# Minibinder mutants against a bacterial globin domain-containing protein

Target, a globin domain-containing protein from Bacteria: MTPHDIHLIRHSFNLVQPHAADTAQQFYENLFAADPGLRELFRTDIRHQGERLMTMLAAAIRVLDDPYTLHAALRLLGRRHAGYGVHTEHYATVGGALIKTLRDGLGDAFTAEVHDAWVAMYGVVSRTMIEAAREGAVA

Starting binder: MTEEELKKEIKEFFDKVKEEYRKEFGDDAIEEFERDFDEFYKVYFEHGRGSSPENFVLLFYLTYLN

Here is the predicted structure of the unmutated complex.
């Protein structure tokens, strides 16, 4: 993930933040449309979960240029999600839902460069979380 | 900012989020919360002093809530 990718991610995320609640709702609708069984993994109210998701994403995006802090946070997140019953294949479904949500919400602002930047970021996120989940299951 | 000043600020922010966590999840949840923060805390001083104390602690707290 390059500095240019980070710039694109931050700029495009700033465009969706005024609509954060709608964005989170759309993400969960896309996620559950892709895999209805994932509903069973959420124990809290979806509205509260959406607020936490958007706040967490904002915080993670703020530290994209601090790879050691980002890596530590993603490892913790991956271990916790494995405890919730999240499996490796769920990350692909989440990635698809995230990209669809951004495409629909950004419209013409969702350029090929913006798409590729988000895919690169999600690749780092998912690989890090999956690796941490496997380490915790073996330990 | 000195290492001692950074430690003091991180502790101040951590104590705040710890009390919020205690309110939501109870006293029994605090031991694991603190233990996981100790591992996260080492990263700040060993590698990743690129973030402010507040942003570092906030990222941990938000990560832990999700």
């Amino acid at each position: 993930m390059t500095p240019h990718d980070i710039h694109l991610i931050r700029h495009s995320f700033n465009l969706v933040q005024p609509h954060a609640a709608d964005t989170a709702q759309q993400f969960y609708e896309n996620l559950f449309a892709a895999d209805p069984g994932l509903r069973e993994l959420f124990r809290t109210d979806i509205r509260h979960q959406g607020e936490r998701l958007m706040t967490m994403l904002a915080a993670a995006i703020r530290v994209l240029d601090d790879p050691y802090t980002l890596h530590a946070a993603l490892r913790l997140l991956g271990r916790r999600h494995a405890g919730y019953g999240v499996h490796t294949e769920h990350y692909a479904t989440v990635g698809g839902a995230l990209i669809k949500t951004l495409r629909d919400g950004l419209g013409d602002a969702f350029t090929a460069e913006v798409h590729d930047a988000w895919v690169a970021m999600y690749g780092v996120v998912s690989r890090t979380m999956i690796e941490a989940a496997r380490e915790g299951a073996v330990a | 900012m000195t290492e001692e000043e950074l430690k003091k600020e991180i502790k101040e922010f951590f104590d705040k989020v710890k009390e919020e966590y205690r309110k939501e999840f109870g006293d029994d949840a605090i031991e694991e919360f603190e233990r996981d923060f100790d591992e996260f805390y080492k990263v700040y001083f060993e590698h990743g002093r690129g973030s402010s104390p507040e942003n570092f602690v906030l990222l941990f707290y938000l990560t832990y809530l999700n």

All structures and binding changes here are computed, and none has been confirmed by measurement.

## p.Glu24Leu + p.Phe40Tyr + p.Ser51His + p.Leu65Phe

Given these four mutations, predicted binding stays about level. Binder position 24 has no lasting target contact before or after, and Tyr40 lies against target Ala72 and Ala73 as phenylalanine did. In the binder's loop, His51 keeps one hydrogen bond to target Asp66, loses the backbone one and touches target Val63. Phe65 meets target Arg52 more fully. Gains and losses may cancel, and the starting binder stays the best design so far.

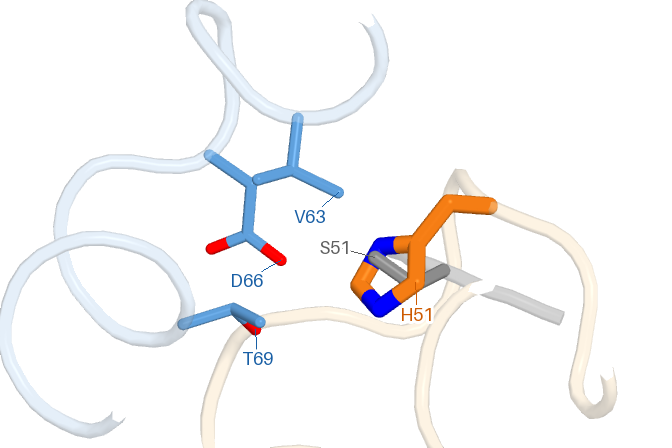
p.Ser51His, with the old side chain gray, the new one orange and target Val63, Asp66 and Thr69 blue. The close-ups each come from a single predicted structure, whose polar contacts are dashed; the description keeps to bonds found in a majority of the models.

## p.Ser51Glu + p.Phe56Lys + p.Leu59Met + p.Leu62Tyr

Following these mutations, the complex shows impaired predicted binding and cannot be modelled reliably. Binder Ser51 was hydrogen-bonded to target Asp66, which glutamate could repel. In helix 3, binder Phe56 met target Thr69, while Leu59 and Leu62 covered a largely nonpolar patch around target Met56. Any of the four mutations could be responsible.

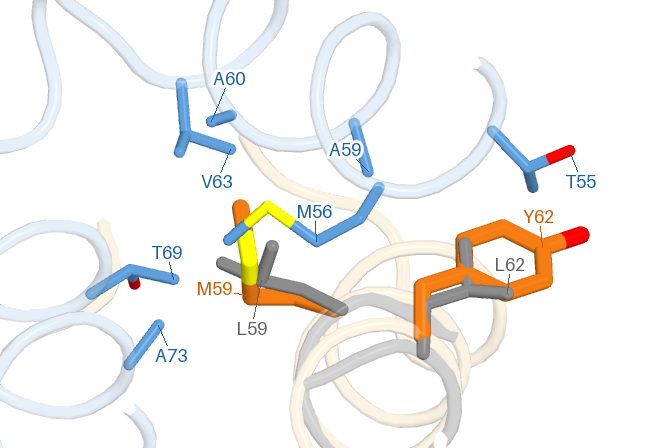
p.Leu59Met and p.Leu62Tyr near target Thr55, Met56, Ala59 and Val63.

## p.Phe40Val + p.His47Asn + p.Gly50Leu + p.Asn55Asp

Predicted binding after these mutations is stronger. In binder helix 2, Val40 keeps target Ala72 and trades Ala73 for Leu76. In the loop, Asn47 retains target Tyr68, and Leu50 rests against target Asp66, which glycine only grazed. Binder Asp55 forms a salt bridge with target Arg62. The individual contributions are not separated here, and all four are carried forward in the best design so far.

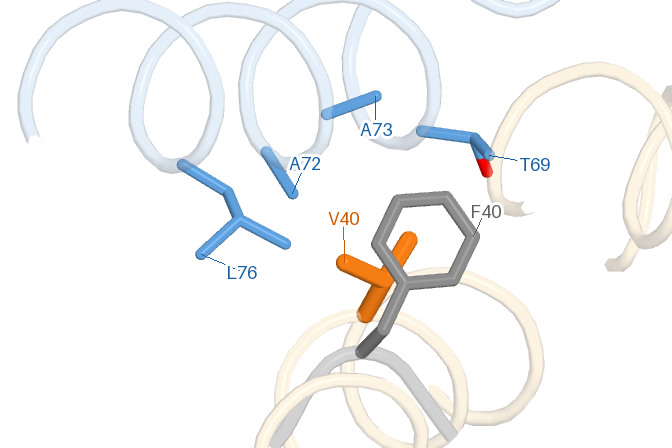
p.Phe40Val near target Thr69, Ala72, Ala73 and Leu76.

## p.Asp36Glu

If p.Asp36Glu is engineered into this binder, the target is predicted to find it a far looser partner. Binder Asp36, in helix 2, lies against target Leu76. Glutamate keeps the charge and adds just one methylene, yet the mutant has no dependable placement. The original contact does not explain so large a loss.

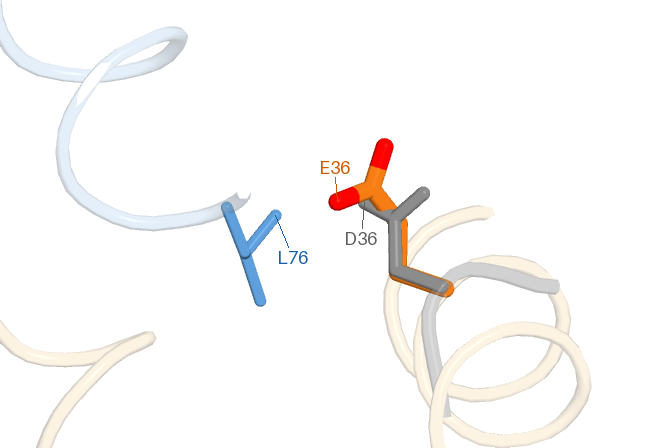
p.Asp36Glu beside target Leu76.

## p.Phe56Gln

For p.Phe56Gln, predicted affinity is greatly worsened, and the binder's position becomes uncertain. Binder Phe56 rests on target Thr69. A flexible, polar glutamine probably cannot replace the ring's broad nonpolar surface, which may also support the binder's own fold.

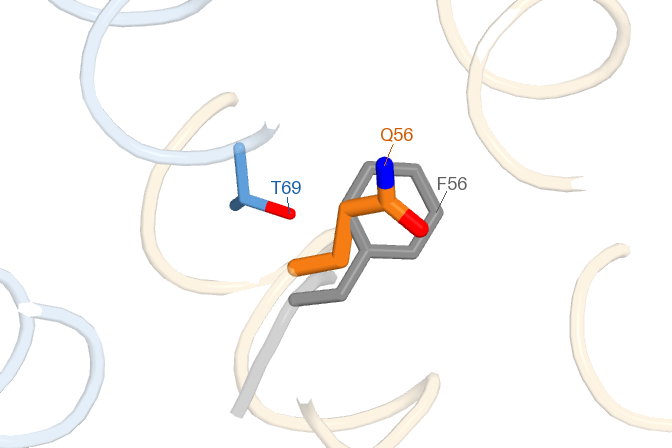
p.Phe56Gln beside target Thr69.

## p.Glu39Asp + p.Val40Pro + p.Leu59Phe + p.Thr63Pro

With these mutations, the binder is predicted to rank far below the best design so far. No credible complex emerges. Binder Glu39 formed a salt bridge with target Arg79, Val40 touched target Ala72 and Leu76, Leu59 nestled among target residues including Ala60, Val63 and Leu70, and Thr63 met target Met56. Prolines could disrupt both contacting helices, though the shorter acid or bulkier ring may also contribute.

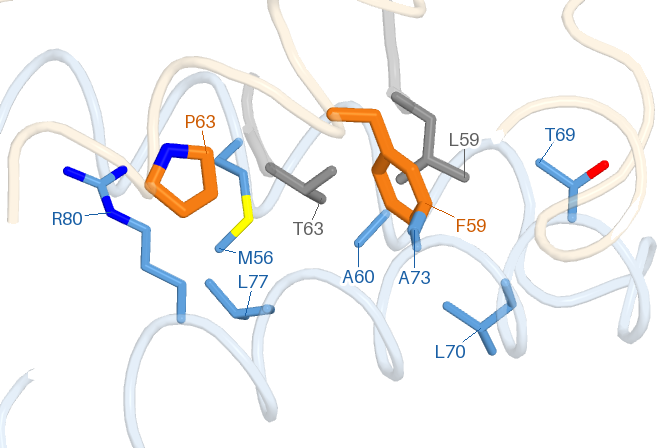
p.Leu59Phe and p.Thr63Pro near target Met56, Ala60, Leu70, Ala73 and Leu77.

## p.Asp36Gln + p.Tyr44Leu + p.Asn47Thr + p.Leu65His

Given these mutations, predicted binding drops steeply, with no trustworthy model of the complex. Binder Asp36, Tyr44 and Asn47 contacted target Leu76, Thr69 and Tyr68 respectively, and the backbone of Leu65 hydrogen-bonded to target Arg52. The loss cannot be assigned to one mutation.

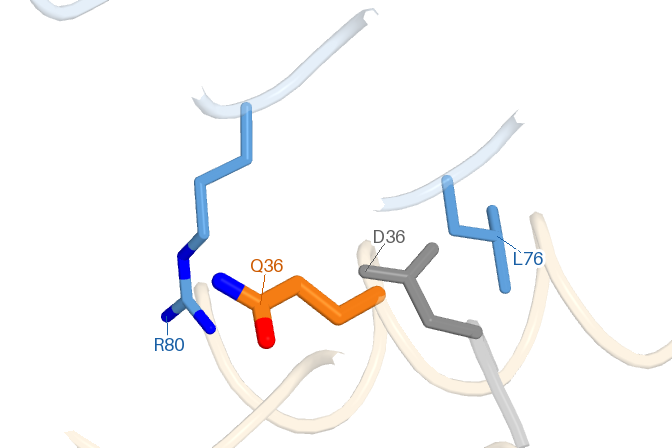
p.Asp36Gln near target Leu76 and Arg80.

## p.Asn47Asp

Following p.Asn47Asp, the modelled complex shows impaired binding. The loop residue still touches target Tyr68, but binder Leu59 loses target Val63 and Leu70, and binder Thr63 trades target Met56 for Leu76. A negative charge not far from target Asp66 may be unfavorable and shift the binder.

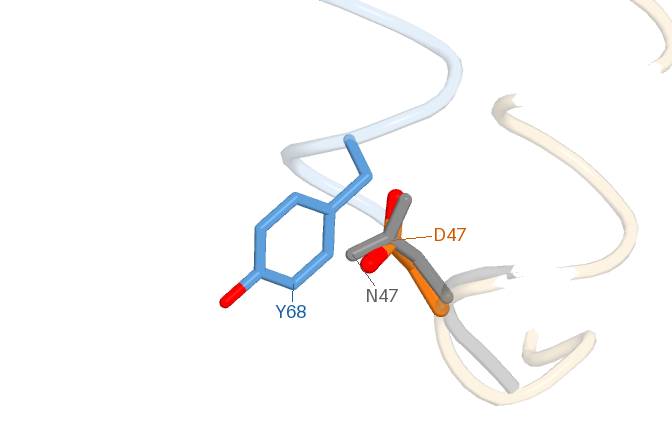
p.Asn47Asp beside target Tyr68.

## p.Asp55Asn

Predicted binding after p.Asp55Asn is about the same. Restoring asparagine in helix 3 removes the salt bridge to target Arg62, leaving only glancing contact with it and target Val63. Binder Tyr64 gains a hydrogen bond to target Arg80. The bridge appears dispensable, so it is unlikely to explain the earlier four-mutation gain alone. Asp55 stays.

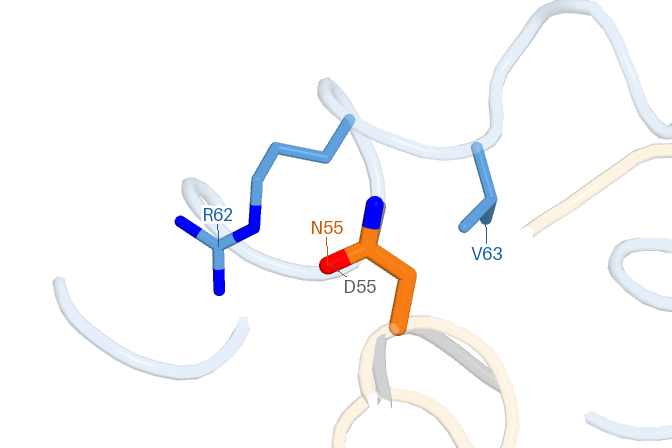
p.Asp55Asn near target Arg62 and Val63.

## p.Ser51Glu

With p.Ser51Glu engineered in, the target is expected to find the binder a much looser partner, and the two cannot be positioned reliably. Binder Ser51 touches target Val63 and hydrogen-bonds to target Asp66 through both backbone and side chain. Glutamate replaces a hydrogen-bond donor with a like charge, so repulsion is plausible. Histidine, tolerated here alongside other mutations, can still donate.

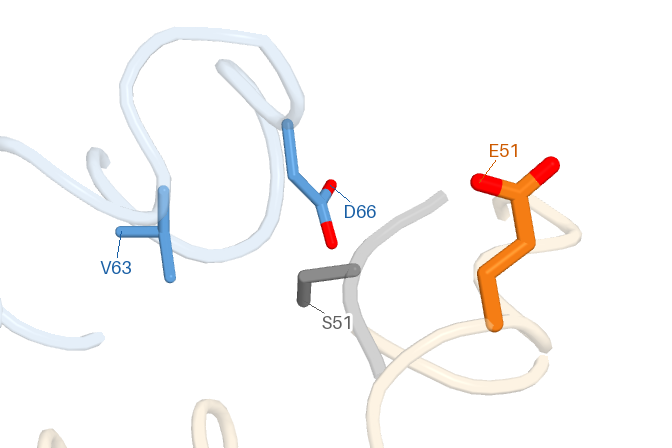
p.Ser51Glu laid onto the earlier design's pose, near target Val63 and Asp66.

## p.Asp36Glu + p.Val40Thr + p.Leu50Glu + p.Phe60His

For this mutant, predicted affinity is worsened. Binder Glu36 keeps target Leu76 and adds a salt bridge to target Arg79, while Glu50 brings an acid against target Asp66. Thr40 only brushes target Ala72, and His60 has little of phenylalanine's contact with target Leu76. Thinner nonpolar contact and charge repulsion may outweigh the new bridge.

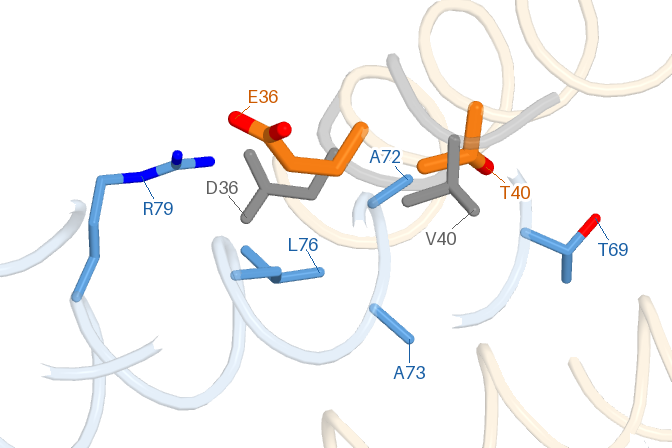
p.Val40Thr and p.Asp36Glu near target Ala72, Leu76 and Arg79.

## p.Leu50Phe

With p.Leu50Phe, the binder is predicted to fall far below the best design so far. Binder Leu50 lay against Asp66 in a target loop, and the mutant has no convincing binding position. The larger, rigid ring may not fit where the two loops meet.

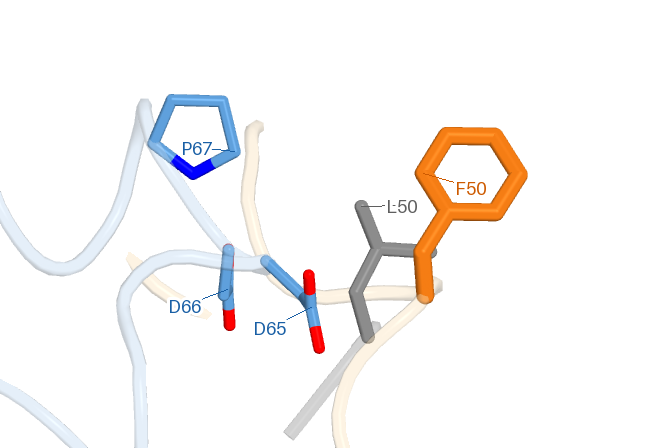
p.Leu50Phe laid onto the earlier design's pose, near target Asp65, Asp66 and Pro67.

## p.Leu62Ala

Given p.Leu62Ala, predicted binding rises. Alanine still touches target Thr55 and Met56. Nearby, binder Tyr64 gains a hydrogen bond to target Arg80, and binder Asn66 settles against target Arg52, hydrogen-bonding to its backbone. Less bulk probably lets the end of helix 3 seat better. This mutant becomes the best design so far.

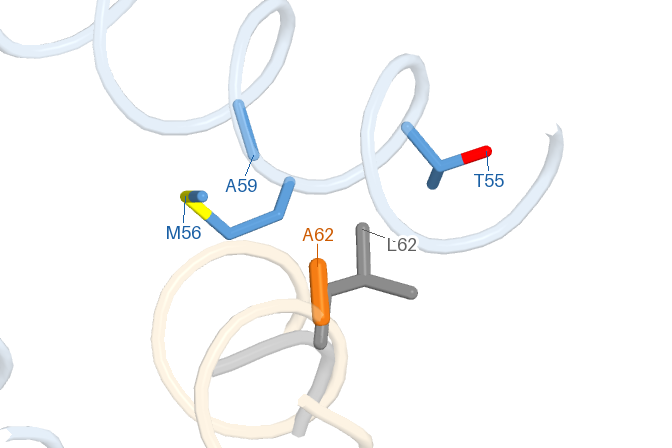
p.Leu62Ala near target Thr55, Met56 and Ala59.

## p.Leu58Met

Following p.Leu58Met, the modelled complex shows essentially unchanged binding. Either side chain in this helix 3 position only skims target Ala59, so the swap likely has little to act on. Leu58 is kept.

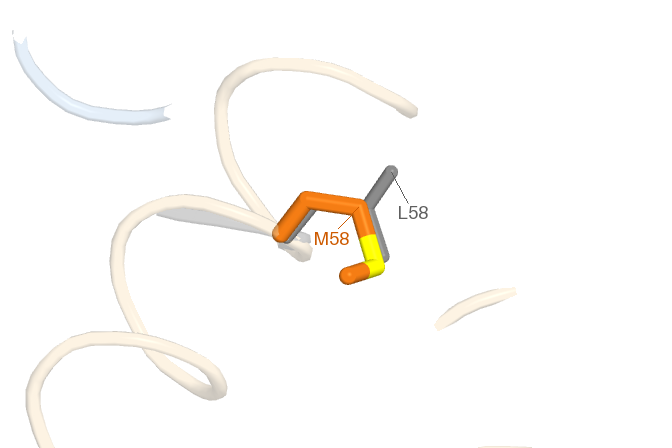
p.Leu58Met, with no target residue close enough to be drawn.

## p.Tyr64Met

Predicted binding after p.Tyr64Met is stronger. Methionine gives up tyrosine's side-chain hydrogen bond to target Arg80, but keeps the backbone one and still lies against target Leu76 and Arg80. Binder Thr63 gains target Leu76 and Leu77, and binder Leu59 gains target Ala59, although binder Asn66 loses target Met56. A flexible, unbranched chain may let the helix fit more closely. Met64 joins the best design so far.

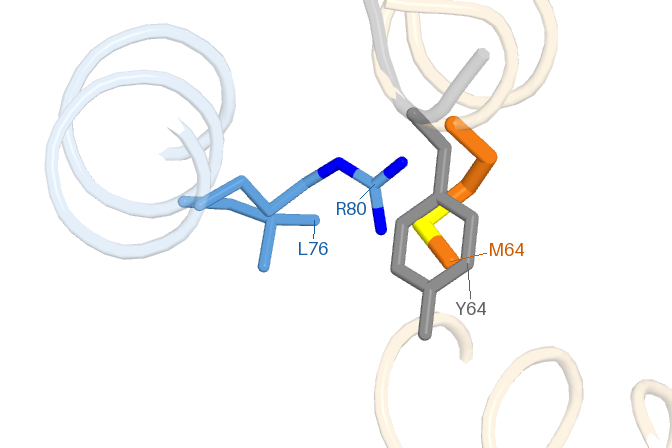
p.Tyr64Met near target Leu76 and Arg80.

## p.Asp36Glu

If p.Asp36Glu is engineered into this updated binder, the target is again predicted to find it a far looser partner. Glu36 keeps target Leu76 and forms a salt bridge with target Arg79, while binder Glu32 pairs with target Arg80. However, binder Val43 loses target Tyr68 and Ala72, and binder Leu50 loses target Asp66. The new charge pairs may pull helix 2 out of its favored position.

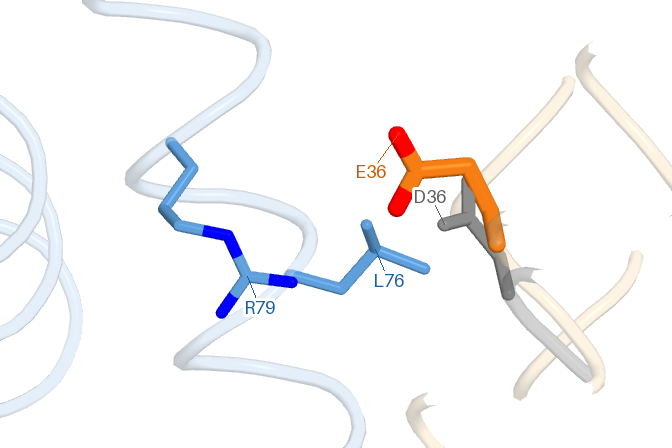
p.Asp36Glu near target Leu76 and Arg79.

## p.Asp36Gln

For p.Asp36Gln, predicted affinity is roughly maintained. Binder Gln36 touches target Leu76 as aspartate does, with no salt bridge. Since glutamine is as long as glutamate, the trouble with glutamate seems to be length and charge combined. Asp36 stays.

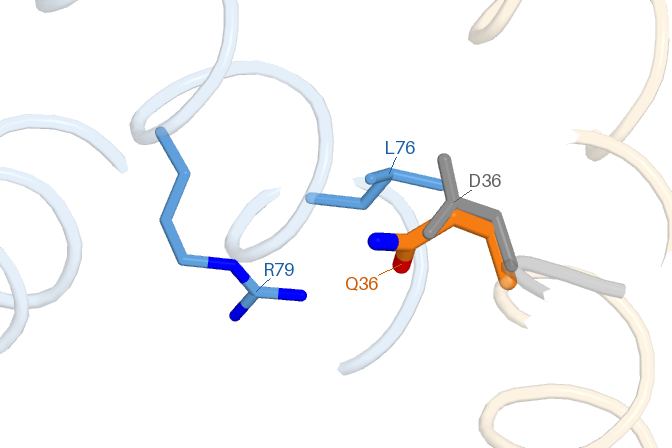
p.Asp36Gln near target Leu76 and Arg79.

## p.Met64Ile

With p.Met64Ile, the binder is predicted to rank far below the best design so far. The backbone hydrogen bond to target Arg80 survives, but side-chain contact with target Leu76 and Arg80 is lost. Shorter, β-branched isoleucine apparently cannot reach the surface that both methionine and tyrosine cover.

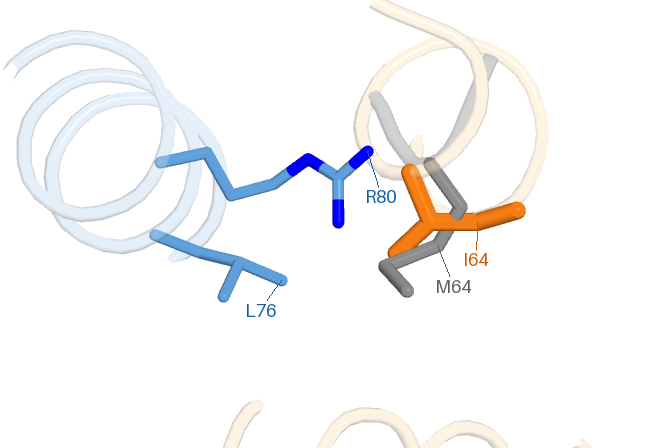
p.Met64Ile near target Leu76 and Arg80.

## The final design

The best design overall carries p.Phe40Val + p.His47Asn + p.Gly50Leu + p.Asn55Asp + p.Leu62Ala + p.Tyr64Met. It is predicted to bind far better than the starting binder, with a confidently modelled interface.

Final binder: MTEEELKKEIKEFFDKVKEEYRKEFGDDAIEEFERDFDEVYKVYFENGRLSSPEDFVLLFYATMLN

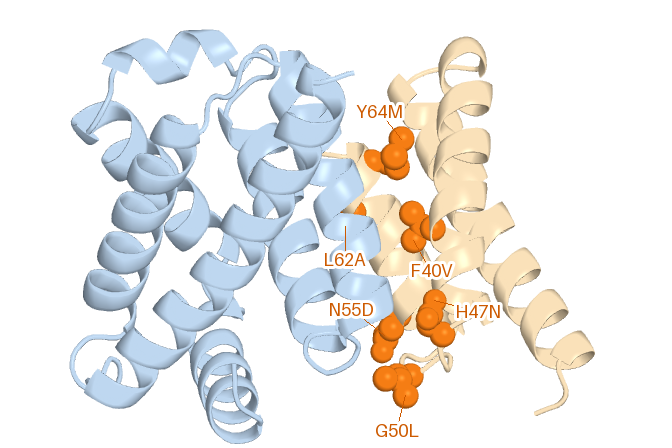
The whole final complex, with the target pale blue, the binder pale orange and side chains that differ from the start as orange spheres.

## What this target wants from a binder

The predictions favor a largely nonpolar face on binder helices 2 and 3. Val40 and Val43 cover target Ala72, Phe56 meets target Thr69, and Leu59 sits among target Ala59, Ala60, Val63 and Ala73. Phe60 and Thr63 lie against target Leu76. Of these, only the ring at 56 was tested alone. Position 62 does better with a small side chain against target Thr55 and Met56, and position 64 with a long, flexible one reaching target Leu76 and Arg80.

In the binder's loop, the predictions favor neutral Asn47 at target Tyr68, with Leu50 and a hydrogen-bond donor such as Ser51 at target Asp66. Binder position 36 accepts aspartate or glutamine, 55 aspartate or asparagine, and 58 leucine or methionine.

They disfavor acids at binder positions 47 and 51, phenylalanine at 50, glutamine at 56, isoleucine at 64 and probably prolines within the helices. Glutamate at 36 is also best avoided, because its extra salt bridge comes with weaker predicted binding.